# Tuning a minibinder against a UPF0102 protein

The starting design was an 80-residue minibinder that laid its fourth strand along a strand of its target, the Eubacteriales UPF0102 protein D3Z38_08775, while nearby side chains leaned against a target helix.

Target sequence: MTNQQLGTLGENTAAEYLTRKGYRILCRNFRCREGEIDIVALKDDTLHFIEVKTRQGVLFGHPLESVTKKKAAHMRAAASRFLAQWPKGWKRPAQIRMDAIAIEIDHVPNI

Starting binder: MRVEAEVRPKDEDYYLVDIYFPDGYKLTYTAELPKDVRRTRQRLTIRRSDGSVLRITIDLERLPDGEVRVRVDAEERPPQ

The two are predicted to dock like this:
Amino acid sequence: MTNQQLGTLGENTAAEYLTRKGYRILCRNFRCREGEIDIVALKDDTLHFIEVKTRQGVLFGHPLESVTKKKAAHMRAAASRFLAQWPKGWKRPAQIRMDAIAIEIDHVPNI
Amino acid sequence: MRVEAEVRPKDEDYYLVDIYFPDGYKLTYTAELPKDVRRTRQRLTIRRSDGSVLRITIDLERLPDGEVRVRVDAEERPPQ
Repeated sequence: MTNQQLGTLGENTAAEYLTRKGYRILCRNFRCREGEIDIVALKDDTLHFIEVKTRQGVLFGHPLESVTKKKAAHMRAAASRFLAQWPKGWKRPAQIRMDAIAIEIDHVPNI
Repeated sequence: MRVEAEVRPKDEDYYLVDIYFPDGYKLTYTAELPKDVRRTRQRLTIRRSDGSVLRITIDLERLPDGEVRVRVDAEERPPQ
């Protein structure tokens, strides 16, 4: 499986998972100069800006928190751009949240 | 916990697995089963930033008549 196929599988899986949990998907793959957001979803009047991380195989350790803070800043900038484009007449969300979903895919050798 | 699932071909080495959760929702996953492999086990772990975890184990088996069979188990941990 290519890296592009893995990323697509991960984002599709995350979107279906969120739908199962009662989220309404408003946008996928929102991009601007300041950053990007993988999924924008609404649940209970809370607007969620969601990063999807997809990995294949067994990985050592967890991502560094400093790297996550840089991505969080880029996500916040992109979220601000998304909100600036909120359609007139649409109900505005009561709260904003920044979330992450990690999807790990392990292949167990078959013997 | 075992969950209901169906498998259908997609490409020569790939199958679509439709997973039916008890709450009525469906998740479709593309699983690999190469032609020269009789069985695979793939583990999909979905972690949220709130600490919740959904772990799905997908077993594919190629039977002697060429039919592919699927078994799916799921475990879910609530937010912490």

Backbone hydrogen bonds paired binder Arg41, Arg43, Thr45, Arg47 and Ser49 with target Val108, Asp106, Glu104, Ala102 and Ala100, respectively. On the helix, binder Ile46 and Leu54 met target Tyr17, while binder Phe21, Asp23, Tyr25 and Glu76 gathered around target Arg20.

All structures and effects on binding described here came from computation, not experiment. Each variant was built on the running best and compared with it.

1. T28Y+R43W was predicted to impair binding. Binder Thr28 had hydrogen-bonded to target Glu16, and binder Arg43 to target Asp106, both through their backbones. The variant could not be placed reliably on the target, so neither new aromatic ring could be singled out as the cause.

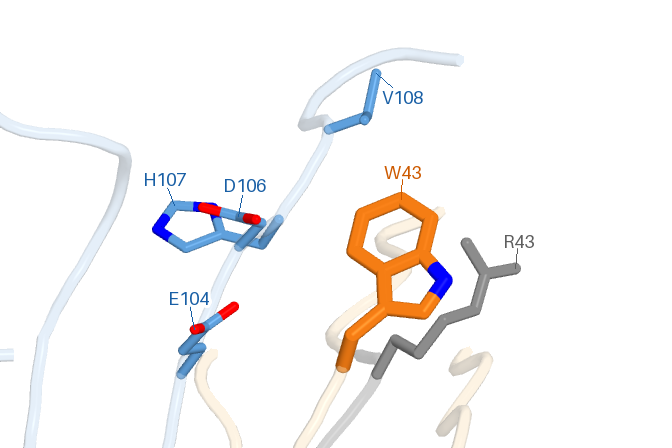
R43W near target Glu104, Asp106, His107 and Val108, with the old side chain gray, the new one orange and target residues blue. Only one of the repeated predictions is pictured each time, with dashes for its possible hydrogen bonds; a bond that most other predictions lack is treated as absent in the text.

2. With Q42H, predicted affinity was lower. Binder Gln42, on the pairing strand, had rested against target His107. Histidine could in principle offer ring-to-ring contact there, but the modelled complex was too uncertain to show what it did.

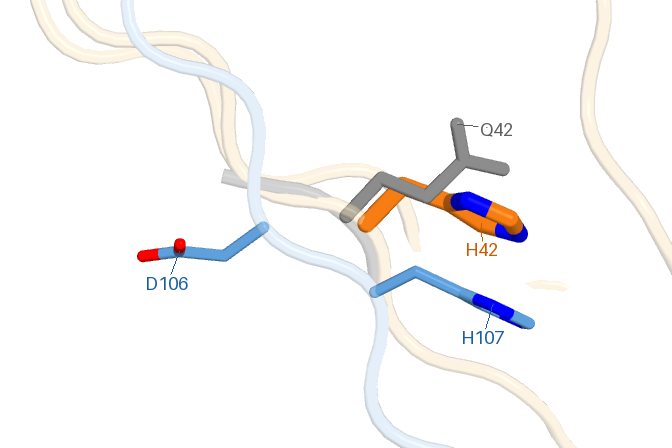
Q42H beside target Asp106 and His107.

3. R43P+T45M lowered predicted affinity. The original binder residues had paired with target Asp106 and Glu104, and no dependable arrangement emerged for their replacements. Proline lacks a backbone NH and may have disturbed the strand, though its effect was not separated from methionine's.

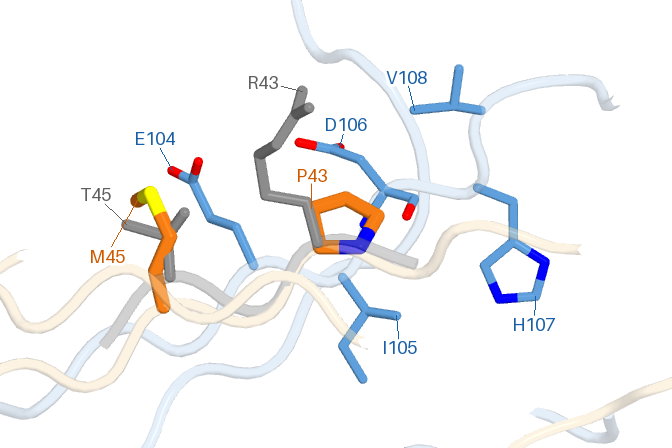
R43P+T45M laid onto the earlier design's pose, with target Glu104 through Val108.

4. R43Y left predicted affinity about the same. Tyrosine preserved the backbone bond to target Asp106 and added packing against it. Binder Arg39 gained a backbone bond to target Asn110, while binder Arg41 lost its packing on target Val108. Arginine thus seemed dispensable at position 43, but the substitution was not kept.

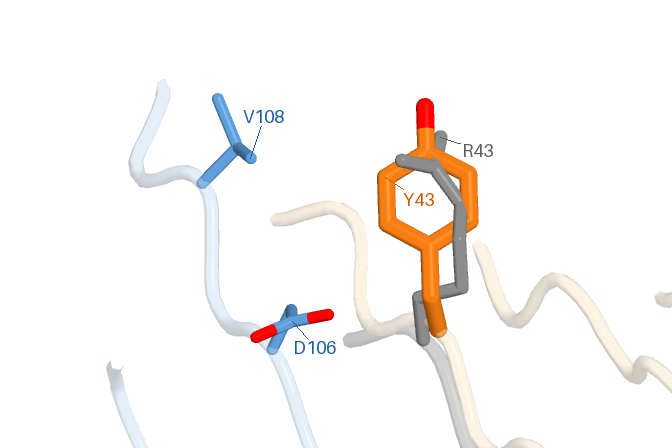
R43Y with target Asp106 and Val108.

5. For F21I+R43M+L54N, predicted affinity was lower. Besides altering the pairing strand, this replaced binder Phe21, which had touched target Arg20, and binder Leu54, which had touched target Tyr17. Less hydrophobic cover for the helix is a plausible cause, but there was no trustworthy structure to check it against.

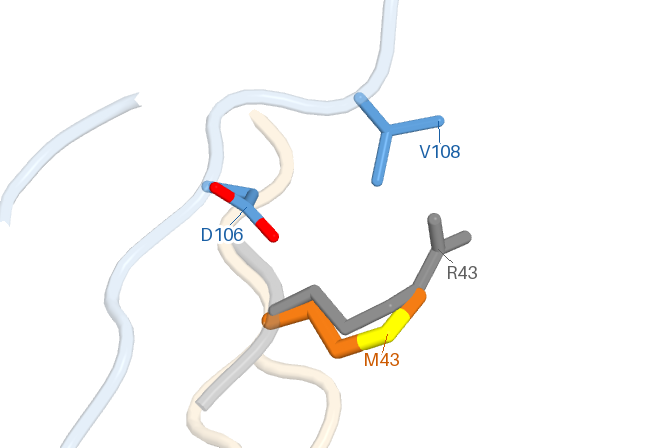
R43M with target Asp106 and Val108.

6. S49F was predicted to impair binding. In the loop after the pairing strand, binder Ser49 had hydrogen-bonded to the backbone of target Ala100 through both main chain and side chain. Phenylalanine has no hydroxyl and may have been too bulky, although its placement was uncertain. The starting design remained the running best.

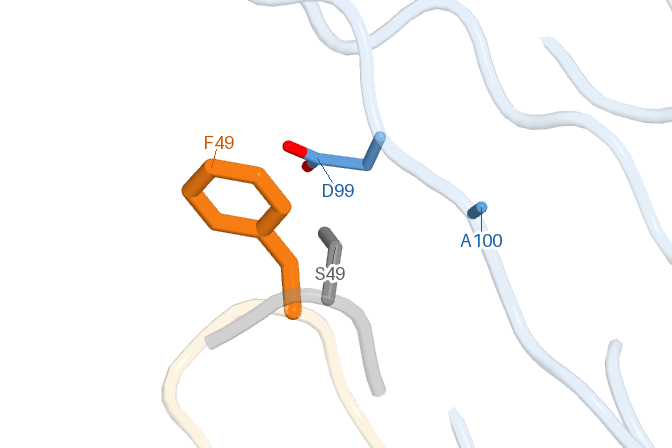
S49F laid onto the earlier design's pose, near target Asp99 and Ala100.

7. R48A was predicted to improve binding and became the running best. At the end of the pairing strand, binder Arg48 had packed against target Tyr17 and Ile101, hydrogen-bonded to Tyr23 and formed a salt bridge with Asp99. Alanine only grazed the target, but binder Ser49 gained a hydrogen bond to target Asp99, and binder Tyr25 engaged target Glu16. Perhaps accommodating the long, charged arginine had cost more than its contacts repaid.

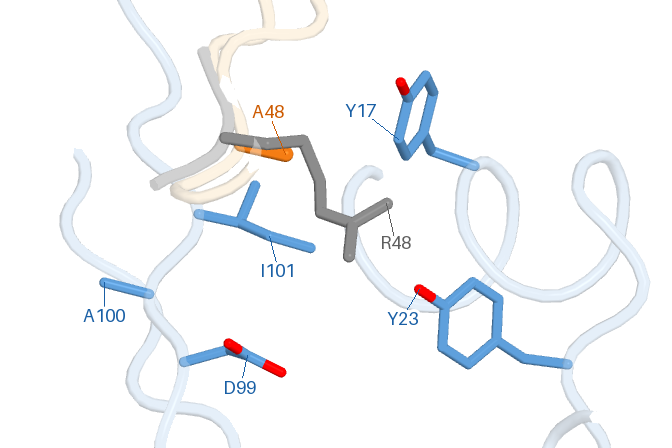
R48A among target Tyr17, Tyr23, Asp99, Ala100 and Ile101.

8. S52G raised predicted affinity and was carried forward. Binder Ser52, on the fifth strand, had hydrogen-bonded to target Tyr17, which glycine scarcely reached. Binder Tyr14 and Tyr29 picked up packing on target Met1 and Ile105, respectively, while binder Tyr25 let go of target Glu16. Removing the side chain may have let the binder settle more comfortably.

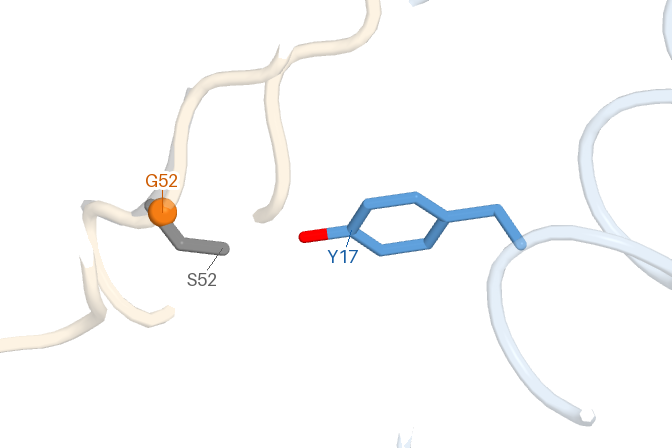
S52G next to target Tyr17.

9. With T45W, predicted affinity fell. Tryptophan retained threonine's backbone bond to target Glu104 and also lay against that residue, while binder Arg47 reached the backbone of target His62. However, binder Tyr14 lost target Met1, and binder Ser49 lost its bond to target Asp99. The large ring may have shifted the fit elsewhere.

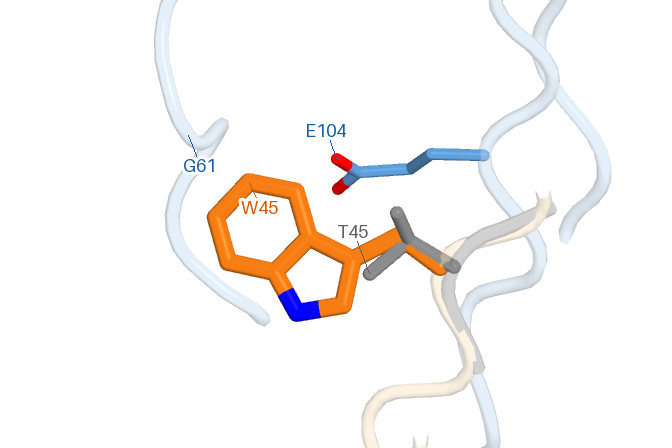
T45W with target Gly61 and Glu104.

10. Y25H+R39K+Q42H gave higher predicted affinity, and all three substitutions were kept. Binder His25 and His42 packed against target Arg20 and His107, as their predecessors had. Where binder Arg39 had only brushed target Asn110, lysine made a backbone bond to it and touched target Ile111. Firmer pairing at this end may have helped, but the credit could not be divided. Q42H had been unfavorable alone, so either its context mattered or its companions outweighed it.

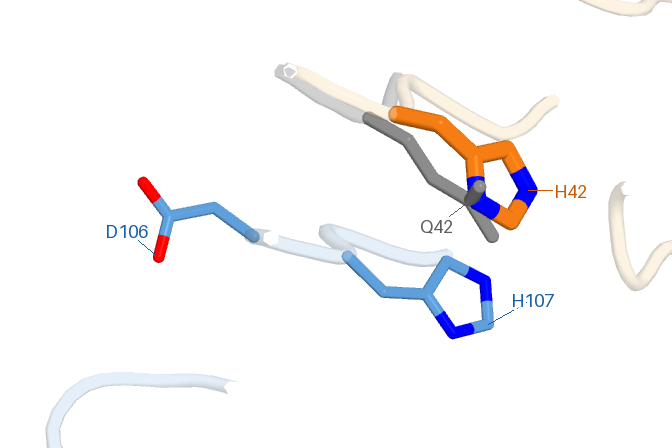
Q42H beside target Asp106 and His107.

11. L44H was predicted to impair binding severely. From the pairing strand, binder Leu44 had touched both Thr13 on the target helix and Ile105 on the target strand. Histidine held only Ile105, suggesting that a flat, polar ring suits this junction less well than an aliphatic side chain.

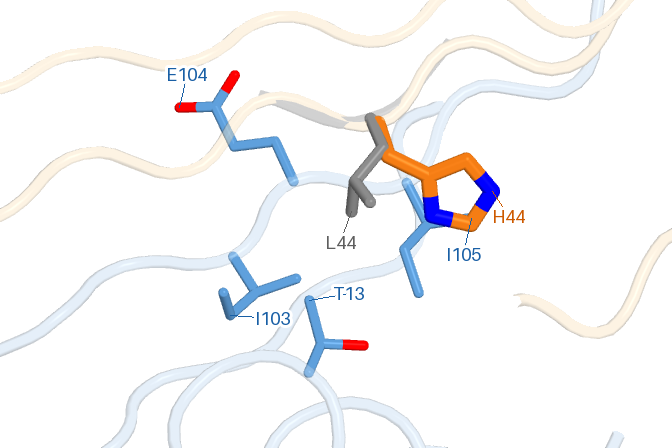
L44H among target Thr13, Ile103, Glu104 and Ile105.

12. L33F+T57V was predicted to improve binding and became the running best. Neither binder position, 33 in a loop or 57 on the fifth strand, had lasting contact with the target before or after. Elsewhere, binder Thr40 gained a hydrogen bond to target His107 and binder Arg43 a salt bridge to target Asp106, while binder Leu44 lost target Ile105. The benefit was presumably indirect, perhaps through the binder's own fold.

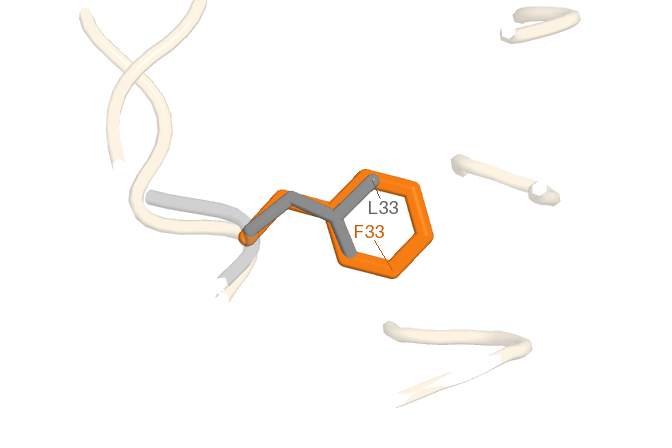
L33F, with no target residue close enough to be drawn.

13. Y14V+H42S+G52Y made predicted affinity much lower. Binder Val14 lost tyrosine's hydrogen bond to the target Met1 backbone, and binder Ser42 traded packing on target His107 for a hydrogen bond. The new Tyr52 lay against target Tyr17 and Lys21, while binder Leu54 lost its hold on Tyr17. That ring may have displaced a useful contact, though any of the substitutions could have contributed.

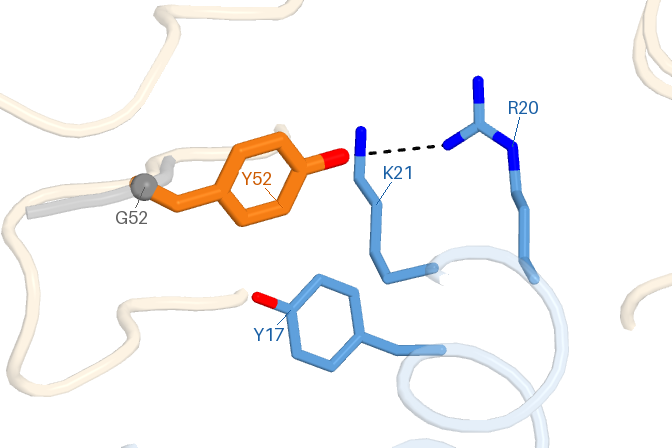
G52Y with target Tyr17, Arg20 and Lys21.

14. R43P sharply lowered predicted affinity. A backbone bond to target Asp106 survived, but the salt bridge disappeared, and binder Glu32 and Leu44 lost their packing on target His107 and Thr13. Because tyrosine had been tolerated here earlier, the likelier problem was proline's constrained backbone, which can accept a hydrogen bond but cannot donate one.

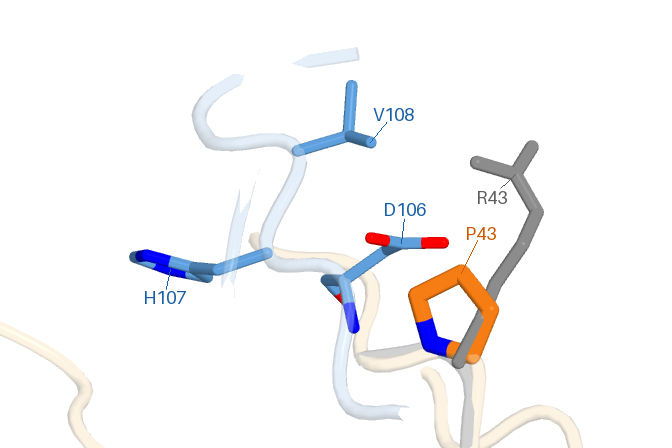
R43P with target Asp106, His107 and Val108.

15. For L27H, predicted affinity was lower. Binder Leu27, on the third strand, had made only glancing contact with target Thr13 and Glu16. Histidine pressed against target Glu16 and Tyr17, but binder Leu44 came away from target Thr13. A light, nonpolar touch may suit this part of the helix better.

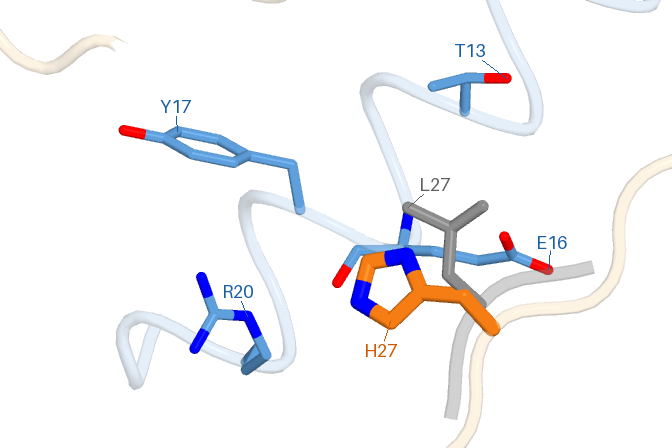
L27H facing target Thr13, Glu16, Tyr17 and Arg20.

16. Y14A+H25F+L27E was predicted to impair binding greatly. Binder Ala14 gave up the bond to target Met1, while binder Phe25 retained histidine's packing on target Thr19 and Arg20. Replacing binder Leu27 with glutamate put a negative charge beside target Glu16. Repulsion is a reasonable suspect, although it was not tested alone.

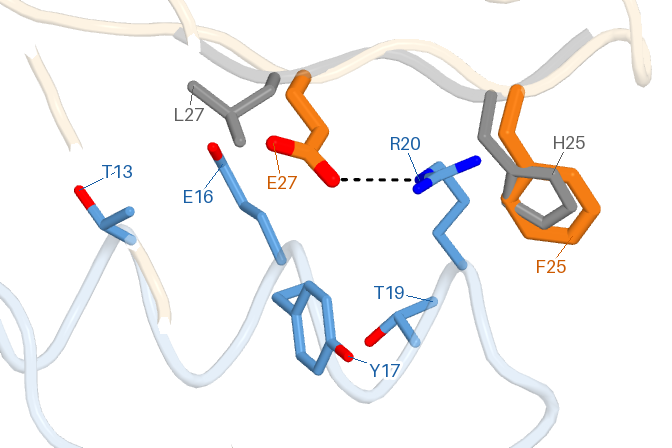
H25F+L27E with target Thr13, Glu16, Tyr17, Thr19 and Arg20.

17. With K26N+K39Y+R41L, predicted affinity was far lower. Binder position 26 lost a faint contact with target Glu16, and binder Tyr39 lacked lysine's backbone bond to target Asn110. Binder Leu41 still paired with target Val108. The strand's end may have loosened, but the variant also removed three positive charges, leaving the cause unresolved.

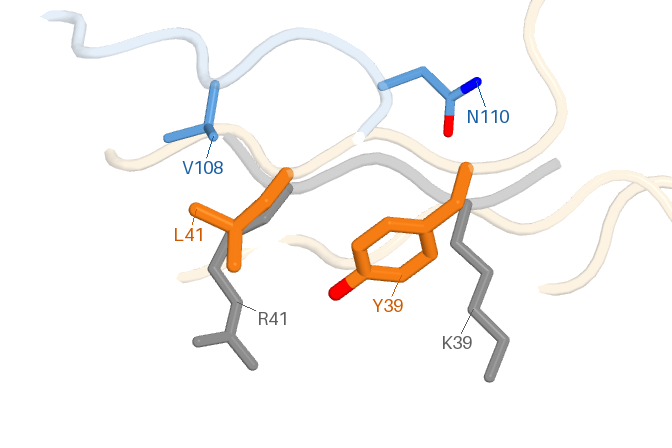
K39Y+R41L alongside target Val108 and Asn110.

18. H25Y lowered predicted affinity by a wide margin. Restoring the binder's original tyrosine preserved packing on target Thr19 and Arg20, and added packing on target Glu16 and a hydrogen bond to its backbone. These contacts did not explain the loss. Still, the lone reversal showed that the predictions strongly preferred histidine in this background.

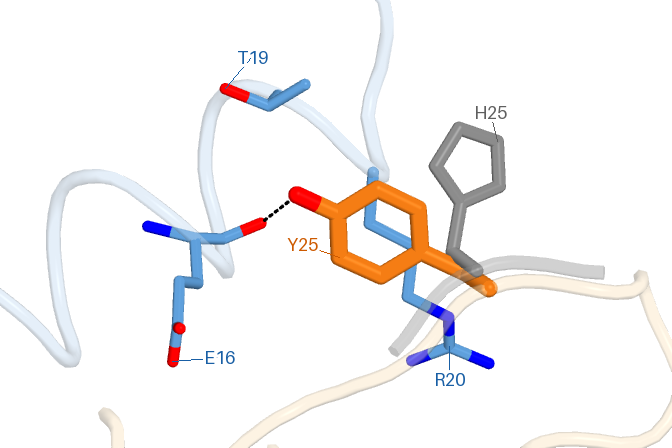
H25Y with target Glu16, Thr19 and Arg20.

19. H42T+R43K+R47Q was predicted to impair binding. Binder Thr42 hydrogen-bonded to target His107 where histidine had packed against it. Binder Lys43 and Gln47 maintained backbone pairing but lost the arginines' salt bridges to target Asp106 and Glu104. Weaker charge pairing may have contributed, though no substitution was isolated.

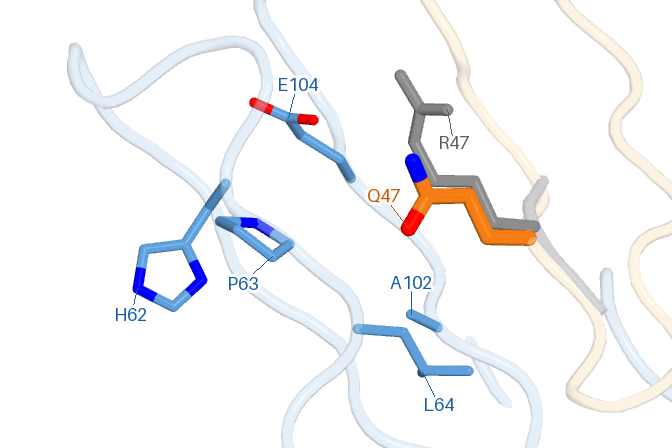
R47Q near target His62, Pro63, Leu64, Ala102 and Glu104.

The best design overall was variant 12, carrying Y25H+L33F+R39K+Q42H+R48A+S52G+T57V. Its predicted affinity was far higher than the starting design's, and its interface was modelled with confidence.

Final binder: MRVEAEVRPKDEDYYLVDIYFPDGHKLTYTAEFPKDVRKTRHRLTIRASDGGVLRIVIDLERLPDGEVRVRVDAEERPPQ

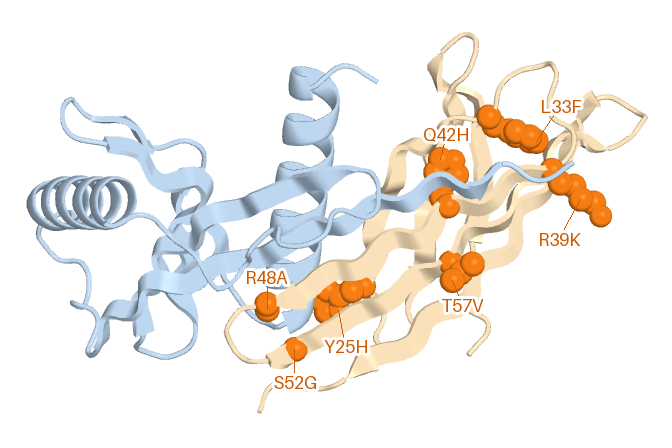
The final complex, with the target pale blue, the binder pale orange and side chains that differ from the start as orange spheres.

Against this target, the predictions favor a binder strand whose backbone pairs with the stretch from target Ala100 to Asn110, using the odd-numbered binder positions from 39 to 49. The preferred design had Lys39 at one end, a small hydrogen-bonding Ser49 at the other, and arginines at 43 and 47 opposite target Asp106 and Glu104. Between these, binder His42 lay against target His107, and hydrophobic Leu44 and Ile46 reached the helix around target Thr13 and Tyr17. Several of these choices were tested only in combination, and Ile46 was never varied.

Along the helix, the predictions favor small residues at binder positions 48 and 52, with nonpolar Leu54 against target Tyr17 and leucine at 27. Around target Arg20 they favor histidine over tyrosine at binder position 25, alongside aromatic Phe21 and acidic Asp23 and Glu76. They argue against proline at binder position 43, histidine at 27 or 44, and large rings at 45 or 49, and more tentatively against a ring at 52 or an acid next to target Glu16. Extra contacts were a poor guide by themselves: several substitutions that added them lowered predicted affinity, while trimming side chains near target Tyr17 raised it.